The binder covered a patch of acylphosphatase from the Parcubacteria group where a helix, rich in aromatic and charged residues, lies beside two loops. Against this surface the 88-residue minibinder laid a four-stranded sheet. All structures and binding outcomes described here were computed, not measured.

Target sequence: MKNIVRIRIRITGRVQGVGFRYFVRDAARKYYIKGLVKNNSDGSLEIDAESTRTNILSFIEEIKRGPAFSKVDQCETAVQEKTKGYSAFRVE

Starting binder: MLSKELRDNLYEFLQHALEAVENGEKEFLQKKIEGDKYEVGFAIYPDDDLVLLMYYDLEKEEAEEFEFTFEEFIKVAKEAMKKLKELA

The predicted pose of the binder on its target:
């Protein structure tokens, strides 16, 4: 039985306009993550991620490093009670 | 008015990106131009037919990214490089 979890991730810093959403998509493909990434109006990056806990942990470690052009100040995570059942990973 | 150093740096930046696109190479580059005023970068994803150009104004703290297909980028980059030469 697969244990799929949903985790919401919010990243602050120099994280918009630096190719971060596409870096996240690349990492999501690598670690089998479904969900989405978008820019928030406050300058932060928001990720809604679904996968096994092991895959999500690896994904989070990679996105904390960020693309070379970025500067990650904070990476906040919140485990969600219910999954949405994403079928792909999308950039918004 | 662009300085000669800025024009040359932008030309080389675009030439590097164009070469990577034309060779189908997955490549990422970031560099500062004009000292501590601006940073530019590109990210090339051949499997997605995607080129990102990125620019960051360090004084205004404003960043922008632009998405192109390979075909779109080739056209835009060559036009921009031509204009940079005309300013020299």
């Amino acid at each position: 039985m697969k244990n799929i979890v949903r985790i919401r991730i919010r990243i602050t810093g120099r994280v918009q306009g630096v190719g971060f959403r596409y870096f996240v998509r690349d990492a999501a493909r690598k670690y089998y993550i479904k969900g989405l990434v978008k820019n928030n109006s406050d300058g932060s990056l928001e990720i809604d991620a679904e996968s096994t806990r092991t895959n999500i942990l690896s994904f989070i470690e990679e996105i904390k490093r960020g693309p070379a052009f970025s500067k990650v100040d904070q990476c906040e995570t919140a485990v969600q009670e219910k999954t949405k059942g994403y079928s792909a990973f999308r950039v918004e | 008015m662009l300085s000669k150093e800025l024009r040359d740096n932008l030309y080389e930046f675009l030439q590097h990106a164009l070469e990577a696109v034309e060779n189908g190479e997955k490549e990422f580059l970031q560099k500062k131009i004009e000292g501590d005023k601006y940073e530019v970068g590109f990210a090339i994803y051949p499997d997605d037919d995607l080129v990102l150009l990125m620019y960051y104004d360090l004084e205004k703290e404003e960043a922008e990214e632009f998405e192109f297909t390979f075909e779109e980028f080739i056209k835009v980059a060559k036009e921009a490089m031509k204009k940079l030469k005309e300013l020299a």

Each round altered the reference, meaning the best binder so far, and was compared with it.

## Round 1: F28E/E64K

Binder Phe28 had no stable target contact, and Glu64 only grazed target Gly17. The changes seemed to help predicted binding and were kept. The new Glu28 lay against target Ala68 and hydrogen-bonded to its backbone, a plausible source of the gain, since Lys64 still only grazed Gly17.

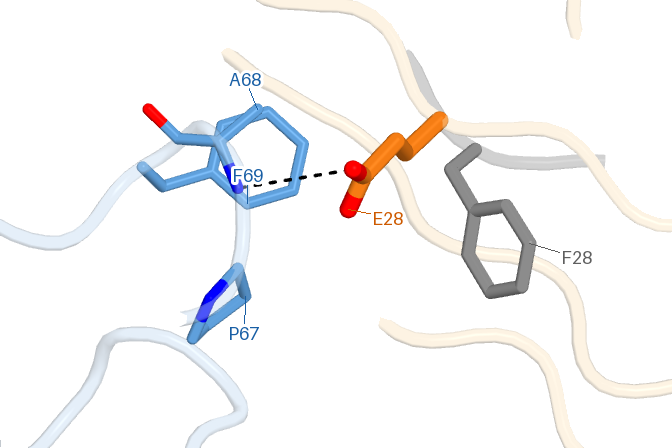
F28E beside target Pro67, Ala68 and Phe69, with the old side chain gray, the new one orange and the target blue. Dashes in these pictures mark polar contacts in a single prediction; the description keeps to bonds found in a majority of the models.

## Round 2: L29I/G41K

Binder Leu29 made no lasting contact, while Gly41 brushed target Phe69. With these changes, predicted binding fell sharply, and the reference stood. No reliable complex emerged; lysine may have needed room that glycine had left free.

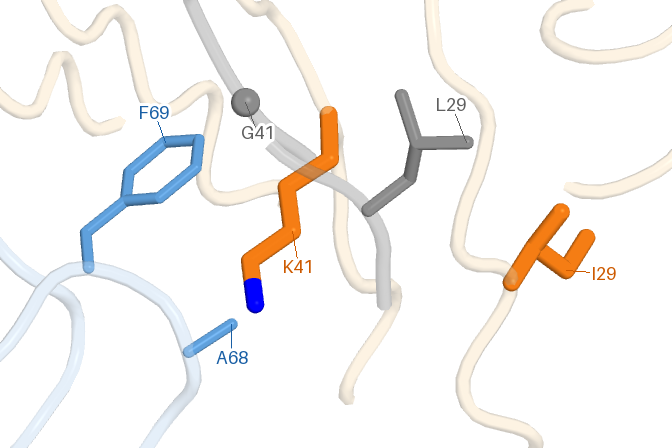
G41K and L29I near target Ala68 and Phe69.

## Round 3: Q30W/M54Y

Binder Gln30 and Met54 both touched target Phe69, and Met54 also met Val18. The modelled complex weakened greatly, so the pair was dropped. The binder could not be placed confidently, perhaps because two added rings crowded Phe69.

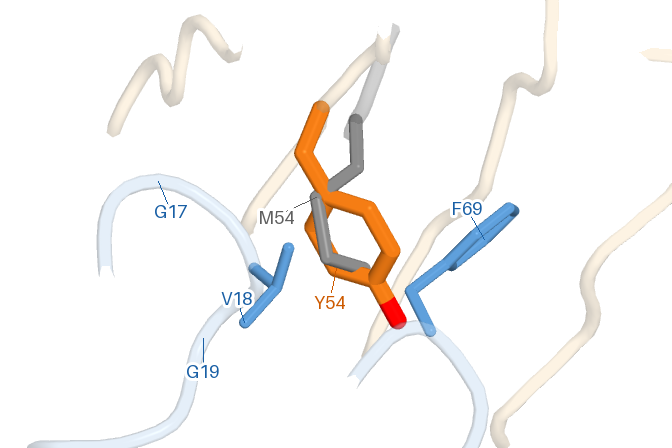
M54Y near target Val18 and Phe69.

## Round 4: E28A/L29E/G41P/E65R

Binder Glu28 bonded to the backbone of target Ala68, and Glu65 to the Gly19 backbone and Arg21; Leu29 and Gly41 had little or no contact. The set seemed to hurt predicted binding badly and was discarded. No dependable structure resulted. Proline could have disrupted its strand, and arginine could have repelled target Arg21.

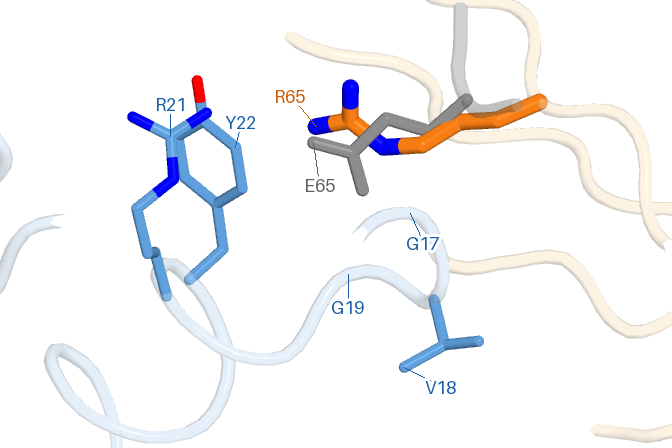
E65R near target Gly19 and Arg21.

## Round 5: Q30K/E67P

Binder Gln30 rested on target Phe69, and Glu67 hydrogen-bonded to target Tyr22. With both changes, predicted binding was enhanced, giving a new reference. Lys30 still touched Phe69 but approached the like charge of target Arg14, while binder Pro67 made no stable contact. These contacts did not explain the gain.

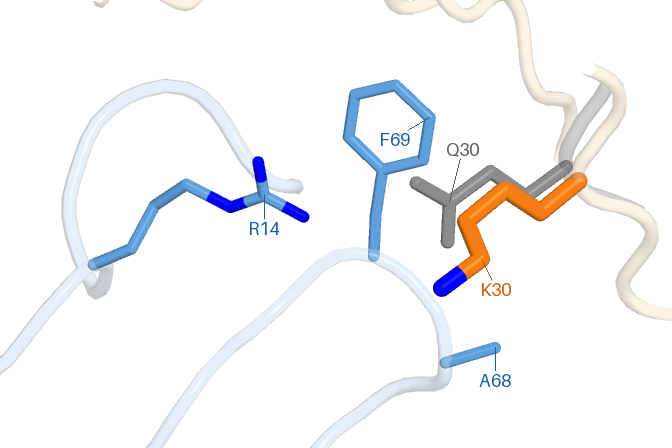
Q30K near target Arg14 and Phe69.

## Round 6: L50V/L52V

Both binder leucines, on the third strand, lay against target Tyr22. Owing to the changes, the modelled complex strengthened, and both were retained. The valines still touched Tyr22, now joined by binder Pro67, and Asp47 reached target Arg29. Valine suits strands, and its shorter side chain may have let the helix settle closer.

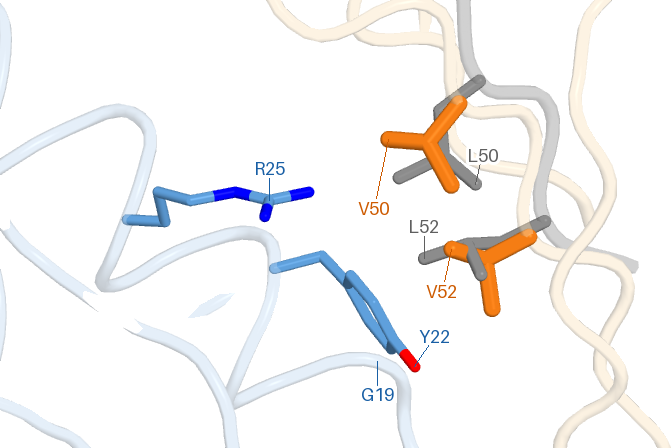
L50V and L52V near target Tyr22 and Arg25.

## Round 7: V40I/Y56F

Binder Val40 skimmed target Phe69; Tyr56 touched that ring and hydrogen-bonded to target Arg14. The pair seemed not to matter for predicted binding and was not adopted. Ile40 remained peripheral, and Phe56 touched both target residues without the hydrogen bond, suggesting that the hydroxyl was dispensable.

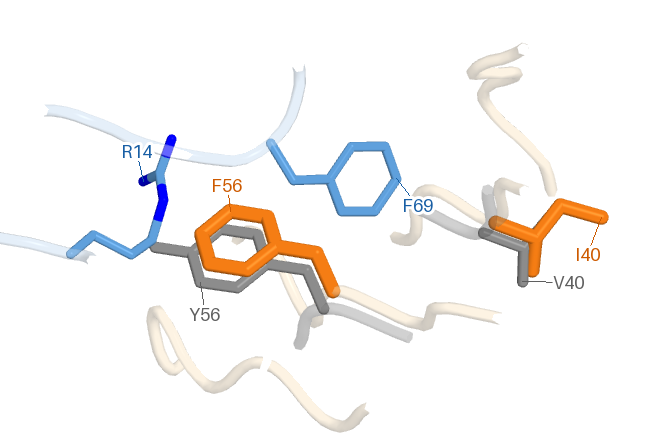
V40I and Y56F near target Arg14 and Phe69.

## Round 8: D36T/I44V/D48L/A63G

Binder Asp48 formed salt bridges with target Arg25 and Arg29 but sat near Asp26. Ala63 brushed the target's Gly17 loop, while Asp36 and Ile44 lacked stable contacts. With these changes, predicted binding improved, and this became the reference. Leu48 lay against target Arg25 and Asp26, and target Arg14 traded its hydrogen bond with binder Tyr56 for a salt bridge with Glu39. Relief of acid–acid repulsion may have helped, although no change was isolated.

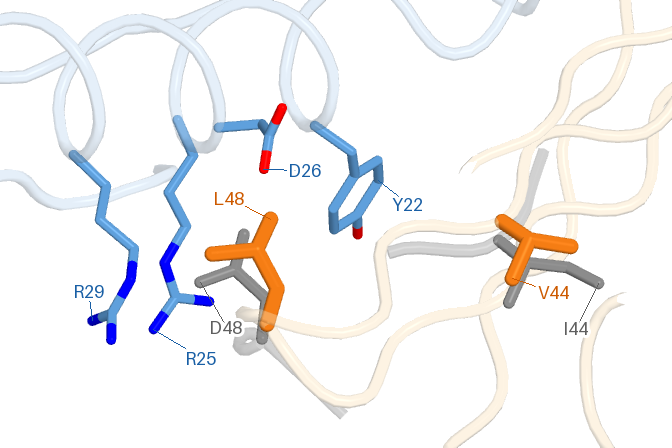
D48L and I44V with target Arg25, Asp26 and Arg29.

## Round 9: Y45L/V50A/Y55H/E65S

Binder Tyr45 covered target Tyr22, Phe23 and Asp26, and Val50 also met Tyr22. Glu65 held the target's loop backbone and Arg21, whereas Tyr55 was marginal. The modelled complex weakened severely, and the set was rejected. No trustworthy placement remained, possibly because smaller side chains withdrew from helix and loop together.

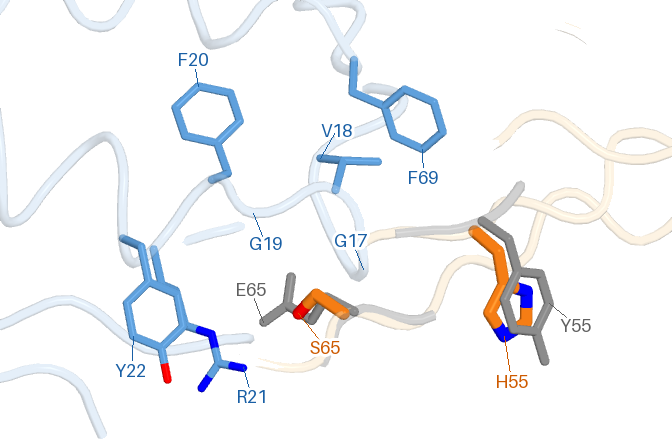
E65S and Y55H with target Gly17, Arg21 and Phe69.

## Round 10: K26P/Y56I/G63A/E65V

Binder Lys26 paired with target Asp26, and Tyr56 touched target Arg14, Val18 and Phe69. Gly63 skirted the target loop that Glu65 held. The changes seemed very harmful to predicted binding and were dropped. The binding geometry was uncertain, but neither proline nor valine could have preserved the former salt bridges.

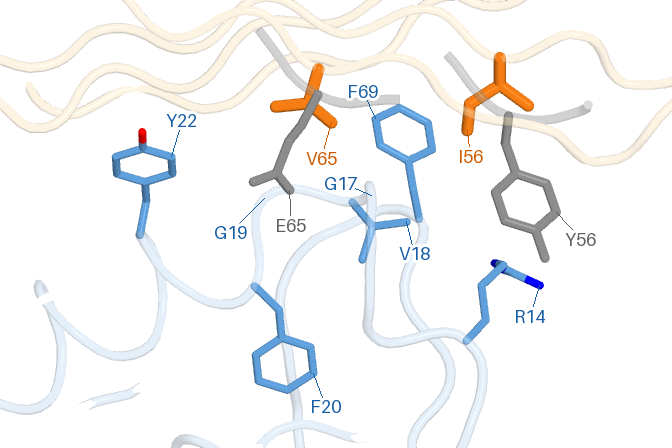
E65V and Y56I near target Arg14, Val18 and Gly19.

## Round 11: Y55F/Y56F

Binder Tyr55 grazed target Gly17 and Phe69, while Tyr56 rested on Arg14, Val18 and Phe69. With both hydroxyls removed, predicted binding was reduced, and the reference stayed. Phe56 kept its contacts, but Phe55 had no stable ones, and binder Lys64 lost its backbone hydrogen bond to Gly17. Given round 7, Y55F was the likelier cause.

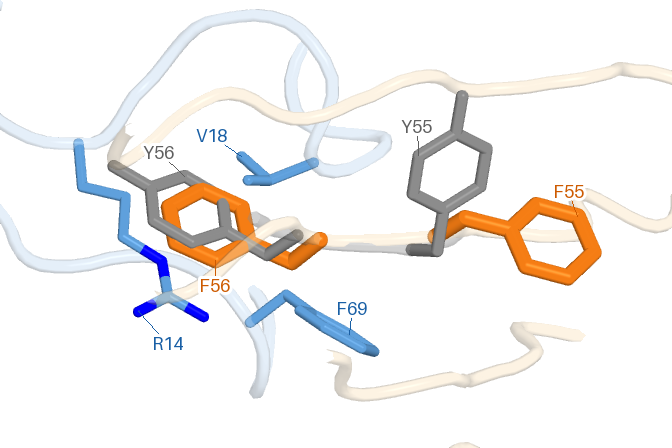
Y55F and Y56F near target Arg14, Val18 and Phe69.

## Round 12: E39Y/D47E/Y56F

Binder Glu39 and Tyr56 both contacted target Arg14 and Phe69, and Asp47 touched target Arg29 near Asp26. Owing to these changes, the modelled complex weakened, and none was kept. Glu47 and Phe56 preserved their packing, but Tyr39 lacked the Arg14 salt bridge, and binder Glu28 left target Pro67. Either loss may have mattered.

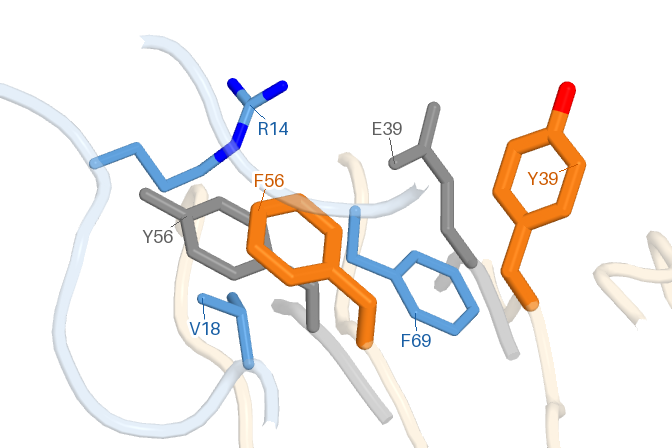
E39Y and Y56F near target Arg14 and Phe69.

## Round 13: E28L/E39N/M54V/F70L

Binder Glu28 bonded to target Ala68, Glu39 paired with target Arg14, and Met54 met target Val18 and Phe69; helical Phe70 had no stable target contact. The set seemed to hurt predicted binding greatly and was discarded. Val54 kept both partners, but Leu28 disengaged and Asn39 retained only Phe69. The lost polar contacts offered a likely explanation.

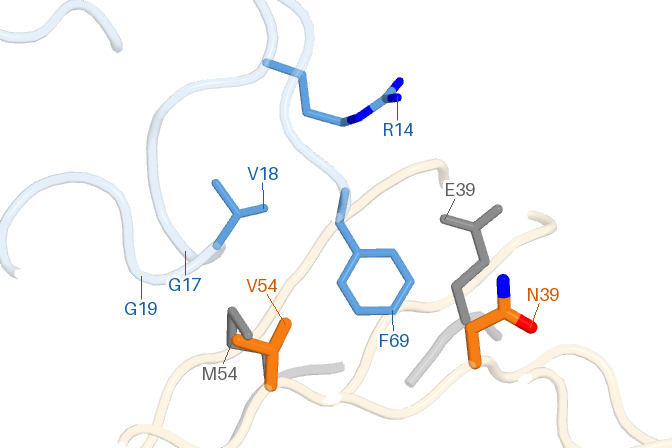
M54V and E39N near target Arg14, Val18 and Phe69.

## Round 14: E39Y/D47E/K64Y

Binder Glu39, Asp47 and Lys64 engaged target Arg14, Arg29 and Gly17, respectively. With these changes, predicted binding declined, leaving the reference in place. Tyr64 kept the backbone bond and Glu47 still met Arg29, but Tyr39 touched only target Phe69. Together with round 12, this cast suspicion on E39Y/D47E.

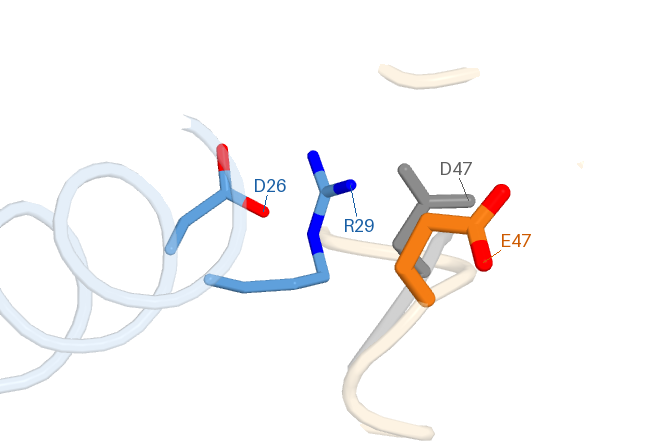
D47E near target Asp26 and Arg29.

## Round 15: V52A/K64Q/E65Q/P67S

Binder Val52 and Pro67 touched target Tyr22, while Lys64 and Glu65 bonded to the target backbone from Gly17 to Gly19. The modelled complex weakened markedly, and the set was rejected. Ser67 hydrogen-bonded to Tyr22, but Ala52 lost that ring and Gln64 lost the Gly17 bond. Gln65 kept the Gly19 bond without those to target Val18 and Arg21, suggesting a role for glutamate's charge.

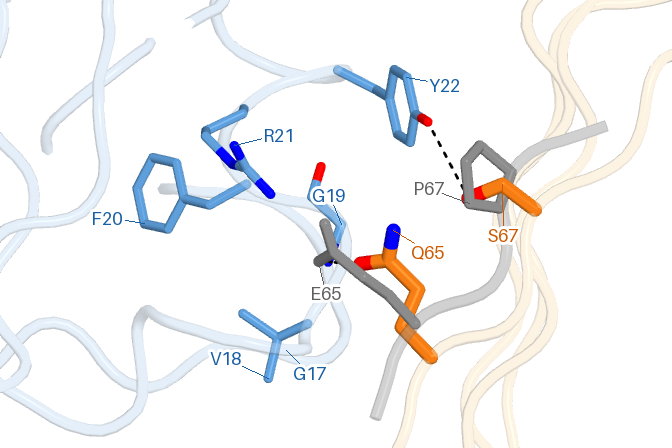
E65Q and P67S near target Gly19, Arg21 and Tyr22.

## Round 16: K30M/M54F

Binder Lys30 and Met54 lay against target Phe69, with Met54 also on Val18. The pair seemed to damage predicted binding severely and was dropped. Both replacements kept those contacts, yet binder Glu39 and Tyr56 left Phe69, and Glu28 stopped packing against target Ala68. As in round 3, a ring at position 54 may have been too bulky.

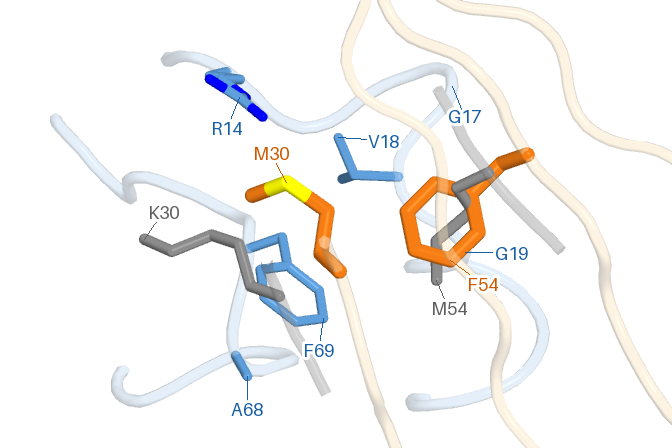
M54F and K30M near target Val18, Ala68 and Phe69.

## Round 17: D47K/M54V/Y56F

Binder Asp47 touched target Arg29 near the like-charged Asp26; Met54 and Tyr56 shared target Val18 and Phe69. With these changes, predicted binding was enhanced, and all were kept. Lys47 still touched Arg29, Val54 retained both partners, and Phe56 rested on target Arg14 and Phe69. Arg14 switched its salt bridge from binder Glu39 to Glu61, and Glu65 settled against target Gly19. Reduced repulsion and a closer fit may both have contributed.

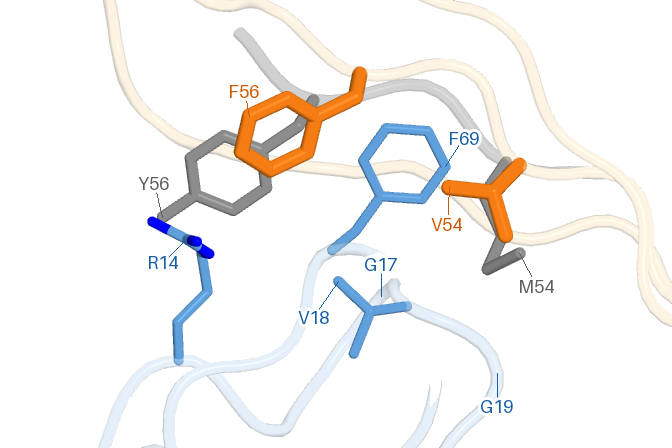
M54V and Y56F near target Arg14, Val18 and Phe69.

## What the predictions favored

Round 17 gave the best design, with predicted binding far better than at the start.

Final binder: MLSKELRDNLYEFLQHALEAVENGEKEELKKKIEGTKYEVGFAVYPKLDVVVLVYFDLEKEEGKEFPFTFEEFIKVAKEAMKKLKELA

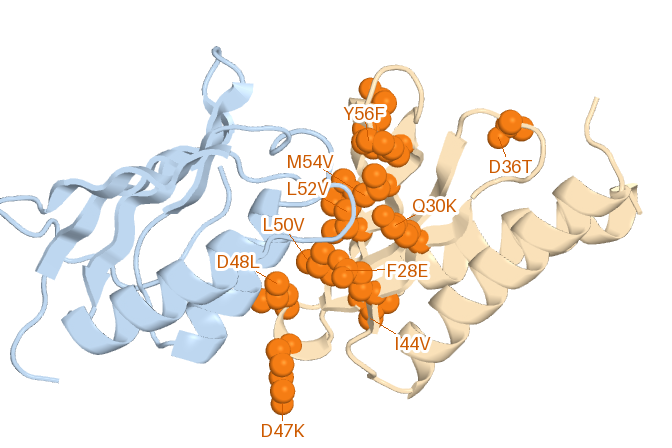
The final complex, with the target pale blue, the binder pale orange and side chains differing from the start as orange spheres.

At the target's Gly17 loop, the predictions favored backbone pairing through binder positions 64 and 65, with Glu65 also bonding to the Val18 and Gly19 backbone and pairing with Arg21. Around target Phe69, they favored compact Val54 and an aromatic residue at 56, alongside Lys30 and Glu39. Glu28 held the target's Ala68 backbone, and an acid at 39 or 61 met target Arg14.

Along the helix, the preferred binder surrounded target Tyr22 with Tyr45, Val50, Val52 and Pro67. It paired Lys26 with target Asp26 and carried lysine and leucine instead of acids at 47 and 48.

Because changes always came in groups, the individual cautions remained inferences. The predictions argued against replacing binder Glu65, removing the acids at 28 and 39, placing a ring at 54, putting lysine or proline at 41, and trimming the valines at 50 and 52 to alanine.